# Side-chain chemistry at a minibinder interface with HybG

The binding site on the bacterial hydrogenase maturation factor HybG posed a problem of mixed chemistry: hydrophobic side chains lay among charged residues and backbone polar groups, which are costly to strip of water. All structures and binding effects reported here were predicted, not measured.

Target sequence: MCIGVPGQVVSVGESAHHLAQVDVCGVRRDVNIMLVCESEPAALPGQWVLVHVGFAMSVIDEEEALATLEALRELDMDFTEPQR

Starting minibinder (93 residues): GEEEMRLMIAFYKDFSRRFDRLAEEYAKKDLSEEEFMDAVRDAVEETAEEQENPEFLREFGRALFEINSELYLLNYRIMKKMKKREREAAANQ

The binder's first helix lay against target Met34, Leu35, His52, Val53 and Phe55. Its third helix ran from target Phe55 past the target's N-terminal residues to Leu75 and Met77. Each step was made on the best design so far, the incumbent, and compared with it.

## Step 1: M8Y/N75I

The pair evaluated was M8Y/N75I, and the result was a looser predicted binder than the incumbent. Binder Met8 had packed against target Met34, while binder Asn75 grazed target Ile3, Val5 and His52. The variant could not be placed reliably, so its contacts offered no explanation, and both mutations were dropped.

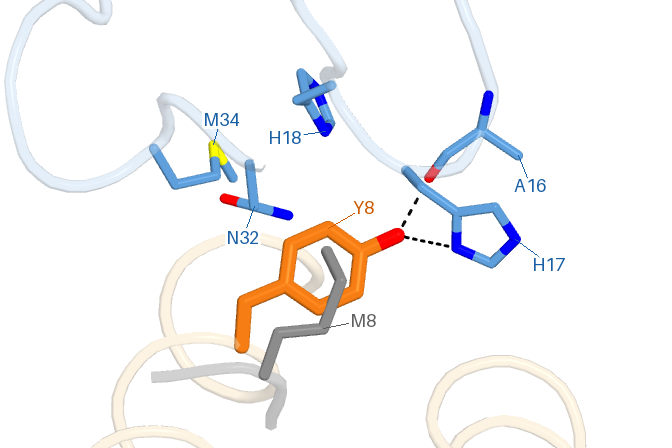
M8Y near target His18, Asn32 and Met34, with the old side chain gray, the new one orange and target residues blue. Here and below, any dashes link polar atoms that lie close in one sampled model; the text follows the consensus of the predictions, so the two can differ.

## Step 2: L64H

L64H appeared to leave predicted affinity higher, and was carried forward. Binder Leu64, in the third helix, had rested on target Phe55. Histidine kept that contact, added target Gly54 and hydrogen-bonded to the backbone of Val53. A compact ring with polar nitrogens probably suited this mix of aromatic surface and accessible backbone.

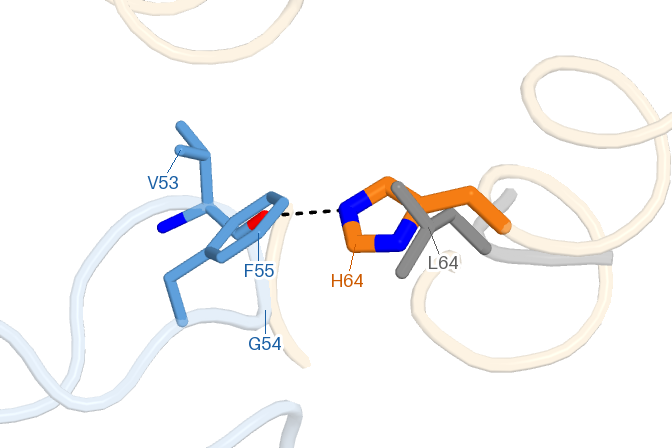
L64H beside target Val53, Gly54 and Phe55.

## Step 3: R77N

The R77N variant was predicted to bind about as well as the incumbent, which stayed. Both side chains at this third-helix position only brushed target Met77, suggesting that arginine's length and charge contributed little.

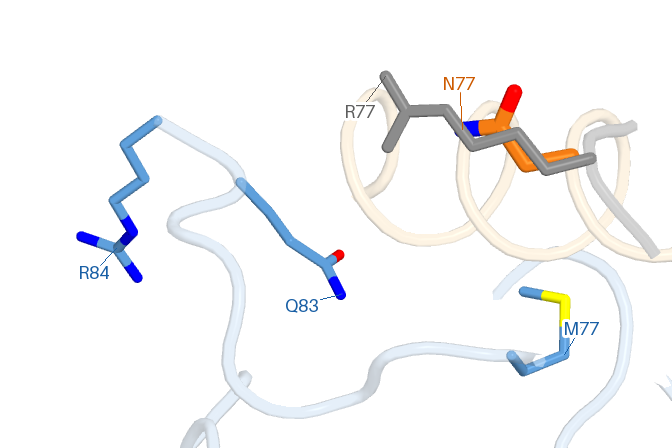
R77N with target Met77, Gln83 and Arg84.

## Step 4: Y72F

For Y72F, the prediction was enhanced binding, and the mutation was kept. Either ring packed from the third helix onto target Val53, and binder Lys81 lost its contact with target Leu75. The contacts did not explain the gain, although removing the hydroxyl may have avoided burying a polar group against valine.

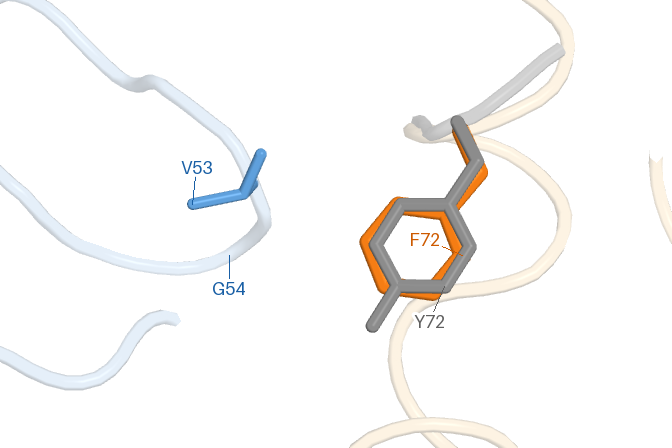
Y72F beside target Val53 and Gly54.

## Step 5: F11W

In silico, the affinity of the F11W variant was on par with the incumbent's, and it was not adopted. Binder Phe11, in the first helix, had no persistent target contact, and the larger indole only just reached target Phe55. A new contact between binder Asp20 and target Cys2 brought no evident benefit.

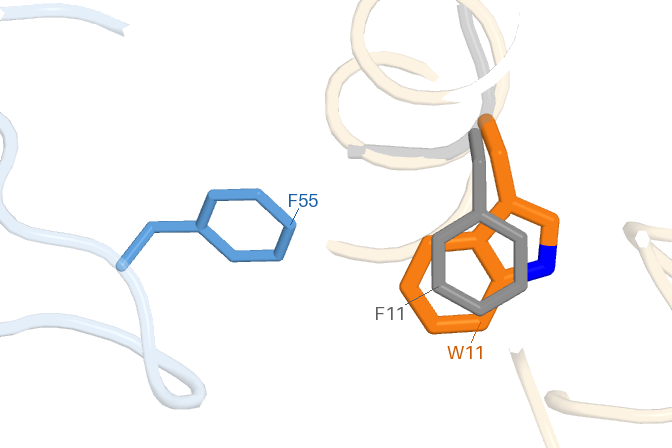
F11W near target Phe55.

## Step 6: F72R

The mutation evaluated was F72R, and it gave a far looser predicted binder. Binder Phe72 had covered target Val53, whereas the arginine variant had no dependable binding geometry. A charge was probably poorly tolerated against this nonpolar side chain. Phenylalanine was retained.

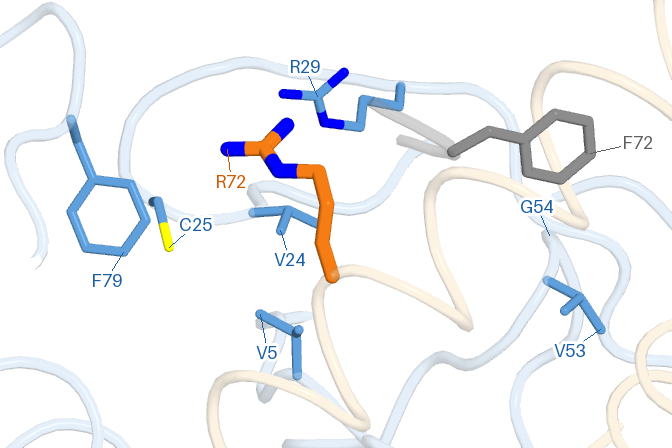
F72R laid onto the earlier design's pose, with target Val24, Arg29, Val53 and Gly54.

## Step 7: N68D/N75Q

N68D/N75Q appeared to leave computed affinity much lower, and was rejected. In the third helix, Asp68 still lay against target Gly54, and Gln75 replaced asparagine's glancing contacts with packing on target His52 and hydrogen bonds to the backbones of Ile3 and Val53. Binder Phe19 lost target His52, while binder Lys81 regained target Leu75. Burying a carboxylate against Gly54 may have outweighed the new bonds, but neither mutation was tested alone.

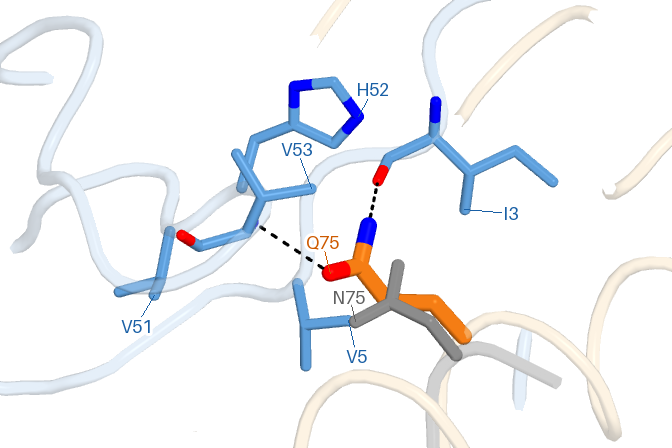
N75Q among target Ile3, His52 and Val53.

## Step 8: I9V

The I9V variant bound about as well in the model, so isoleucine stayed. Valine, one carbon smaller, still reached target Met34 from the first helix, and either branched side chain seemed sufficient. Added contacts from binder Leu71 and Lys81 to target Val24 and Leu75, respectively, made no clear difference.

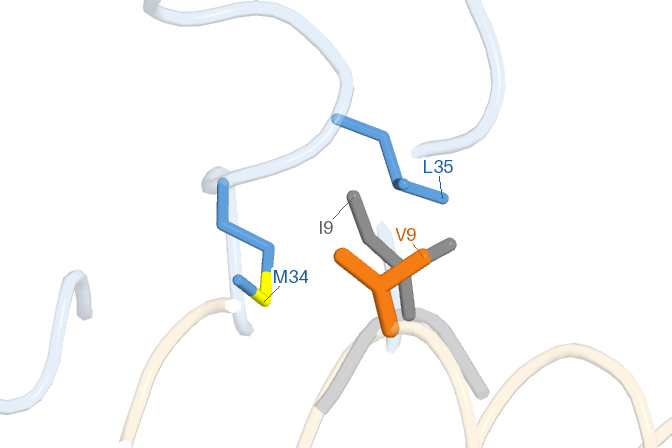
I9V beside target Met34 and Leu35.

## Step 9: D20Y/R77Y

For D20Y/R77Y, the prediction was sharply reduced binding, and the pair was discarded. Binder Asp20, in the first helix, had touched target Met1 and hydrogen-bonded to His52; the variant could not be positioned with confidence. Since binder position 77 hardly met the target and had tolerated asparagine, replacing Asp20 was the likelier cause, though an unproven one.

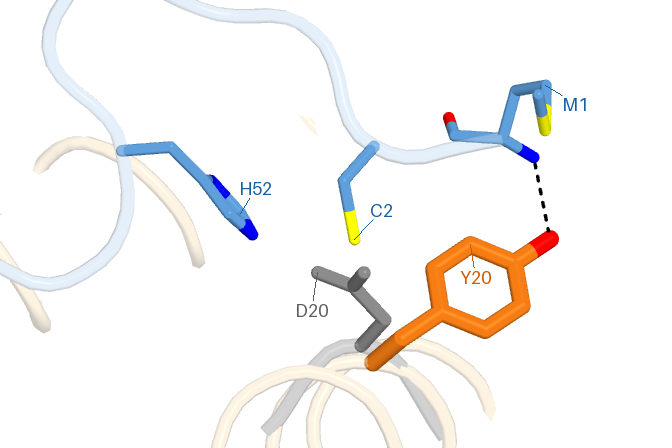
D20Y near target Met1, Cys2 and His52.

## Step 10: R85K

In silico, the R85K variant's affinity matched that of the incumbent, which was retained. Binder Arg85, late in the third helix, had packed against target Leu75 and hydrogen-bonded to the backbone of Glu74. Lysine lost the bond and only skimmed Leu75, suggesting that these peripheral contacts, where water can compete, were worth little.

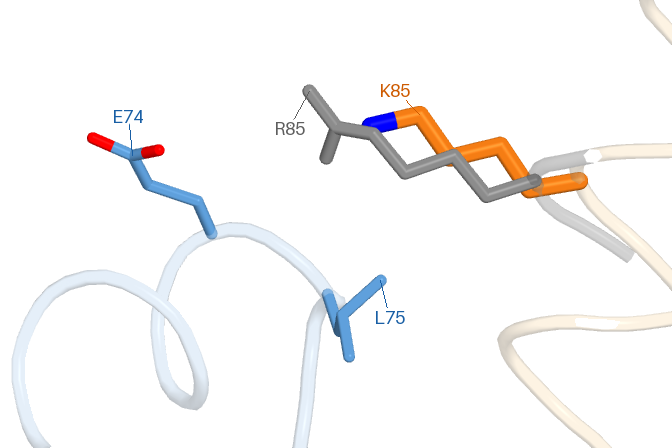
R85K beside target Glu74 and Leu75.

## Step 11: H64W

Evaluation of H64W gave a looser predicted binder, which was set aside. Tryptophan preserved histidine's hydrogen bond to the target Val53 backbone and packed against Val53, Gly54 and Phe55. However, binder Phe60 lost target Phe55, and binder Asn68 lost target Gly54. The larger ring apparently fitted at its neighbours' expense.

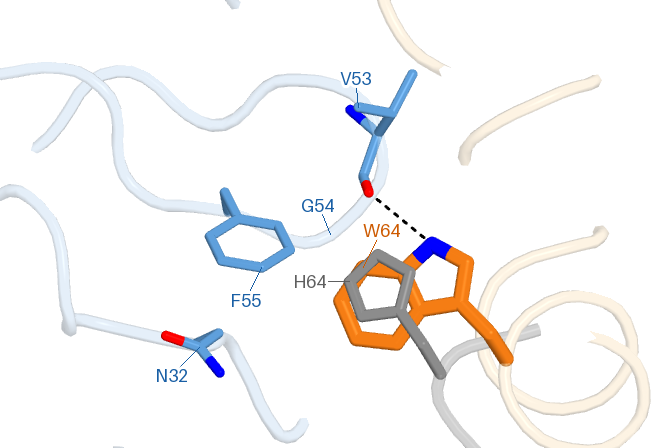
H64W with target Asn32, Val53, Gly54 and Phe55.

## Step 12: H64M

H64M seemed to leave modelled affinity lower, so histidine remained. Methionine could not supply the backbone hydrogen bond, and made only faint contact with target Val53 and Phe55. Taken with leucine and tryptophan, this suggested that binder position 64 needed both a hydrogen-bonding group and moderate size.

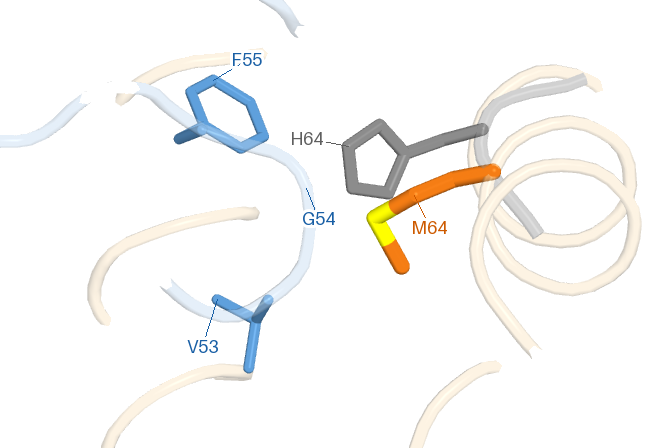
H64M beside target Val53, Gly54 and Phe55.

## Step 13: M8N/I78W

The M8N/I78W variant was predicted to bind far worse, and was dropped. Binder Met8 had covered target Met34, and binder Ile78 had nestled among target Ile3, Leu72 and Met77. No reliable complex emerged for the variant. Lost hydrophobic contact in the first helix, crowding in the third, or both could have been responsible.

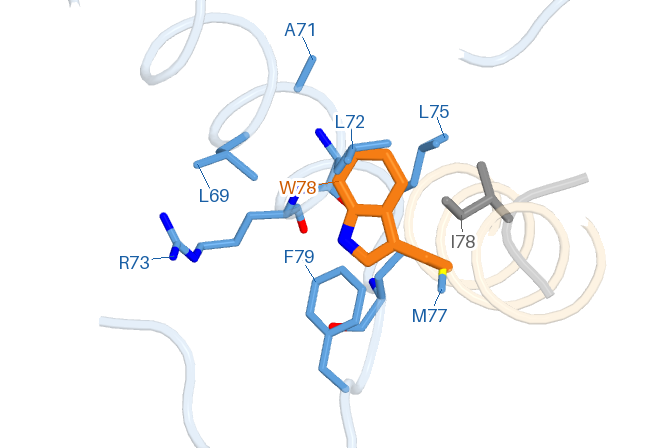
I78W laid onto the earlier design's pose, with target Leu72, Leu75, Met77 and Phe79.

## Step 14: I67Q/N75E

For I67Q/N75E, the prediction was stronger binding, and both mutations were carried forward. Binder position 67 grazed target Asp30 before and after. Binder Glu75, unlike the loosely engaged asparagine, packed against target His52 and hydrogen-bonded to both it and the Val53 backbone. A carboxylate pairs well with imidazole, making Glu75 a plausible contributor, although its effect was not separated from that of Gln67.

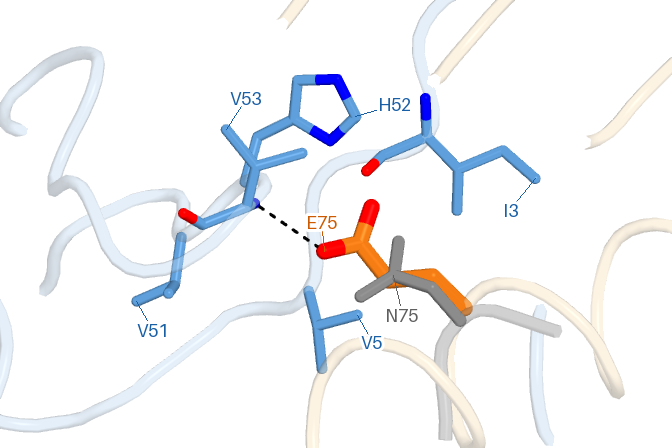
N75E among target Ile3, His52 and Val53.

## Step 15: M8I/N68S

In silico, the affinity of M8I/N68S improved over the incumbent's, and this variant replaced it. Binder Ile8 kept methionine's contact with target Met34 and added Phe55, while the smaller Ser68 eased away from target Gly54. Binder Leu71 gained target Val24 and Arg29, and binder Ile9 lost target Met34 and Leu35. The gain could have reflected better hydrophobic packing, relief of crowding at Gly54, or both.

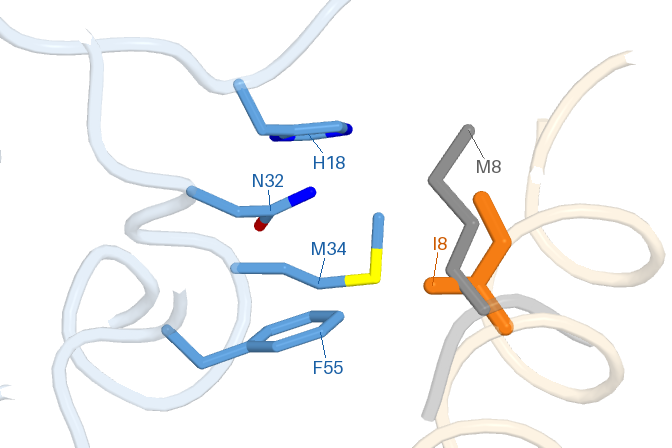
M8I with target His18, Asn32, Met34 and Phe55.

## Step 16: M79F

The mutation evaluated was M79F, and the result was a looser predicted binder that was not kept. Binder Met79, in the third helix, had lain against target Met1, whereas phenylalanine made no lasting target contact. Binder Ile9 regained target Leu35 without making up the loss. A flexible chain may have followed the target's N-terminus better than a rigid ring.

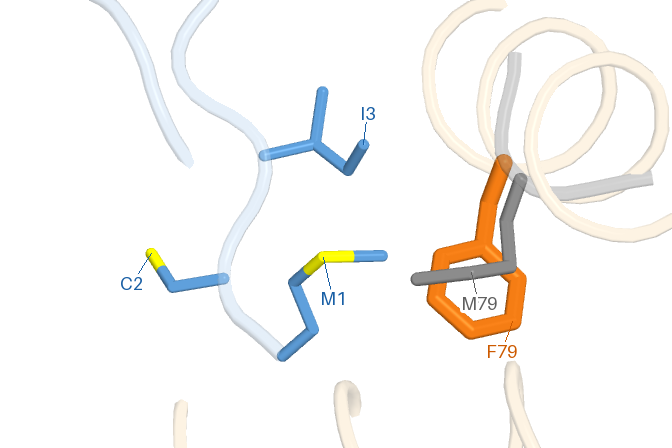
M79F near target Met1, Cys2 and Ile3.

## Step 17: Y12N

Y12N appeared to leave predicted affinity about where it was, and the incumbent stood. Binder Tyr12 had spanned target Leu35, Val53 and Phe55 from the first helix; asparagine kept only Phe55. Binder Asp20 also lost target Met1. New contacts from binder Ser16 to target Val53 and binder Met82 to target Ile3 may have compensated.

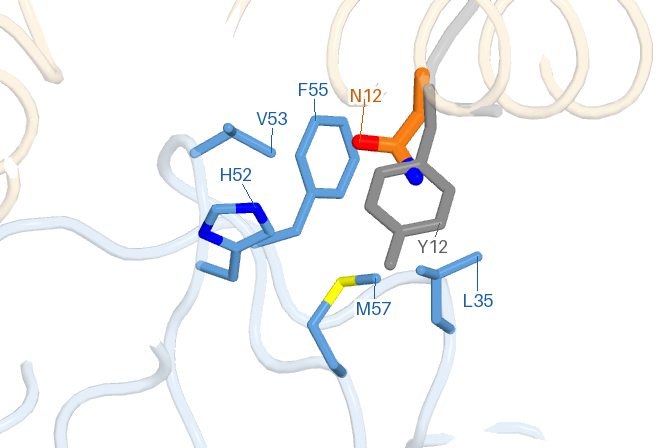
Y12N with target Leu35, Val53 and Phe55.

## The M8I/L64H/I67Q/N68S/Y72F/N75E design

The best design was the variant from step 15. It was predicted to bind far better than the start, with a confidently modelled interface.

Final sequence: GEEEMRLIIAFYKDFSRRFDRLAEEYAKKDLSEEEFMDAVRDAVEETAEEQENPEFLREFGRAHFEQSSELFLLEYRIMKKMKKREREAAANQ

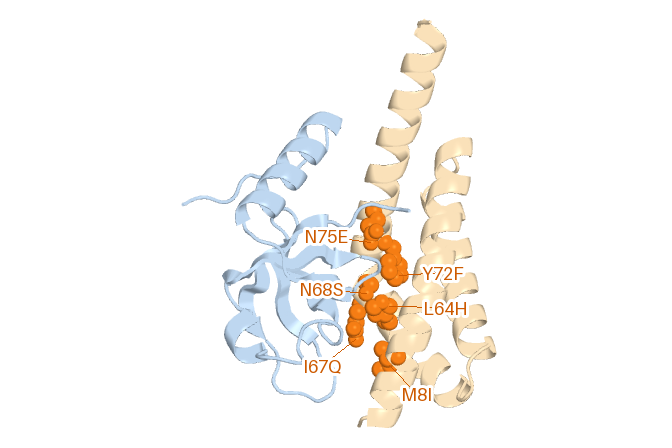
The whole final complex, with the target pale blue, the binder pale orange and side chains that differ from the start as orange spheres.

## What the predictions favored

The predictions favored a binder that surrounded target His52 to Phe55 with aromatic packing and a few well-placed polar groups. Binder Phe15, Phe19 and Phe72 covered target Val53, while binder Phe60 and Ile8 met target Phe55, with Ile8 also reaching Met34. Histidine at binder position 64 combined packing with a backbone hydrogen bond, and acidic residues at 20 and 75 engaged target His52. Support for binder Ile8, Gln67, the small Ser68 and Glu75 came only from paired mutations.

Further along the third helix, aliphatic or flexible nonpolar side chains completed the interface: binder Leu71 on target Val24 and Arg29, Leu74 on target Val5 and Phe79, Ile78 on target Leu72 and Met77, and Met79 on target Met1. Binder positions 9, 11, 12, 77 and 85 tolerated the single mutations tried.

The predictions disfavored arginine, and less strongly tyrosine, at binder position 72; leucine, methionine or tryptophan at 64; and phenylalanine at 79. They also argued against the pairs M8Y/N75I, N68D/N75Q, D20Y/R77Y and M8N/I78W, which suggested caution with a charge against target Gly54, loss of an acidic partner for target His52, and extra bulk at binder position 78.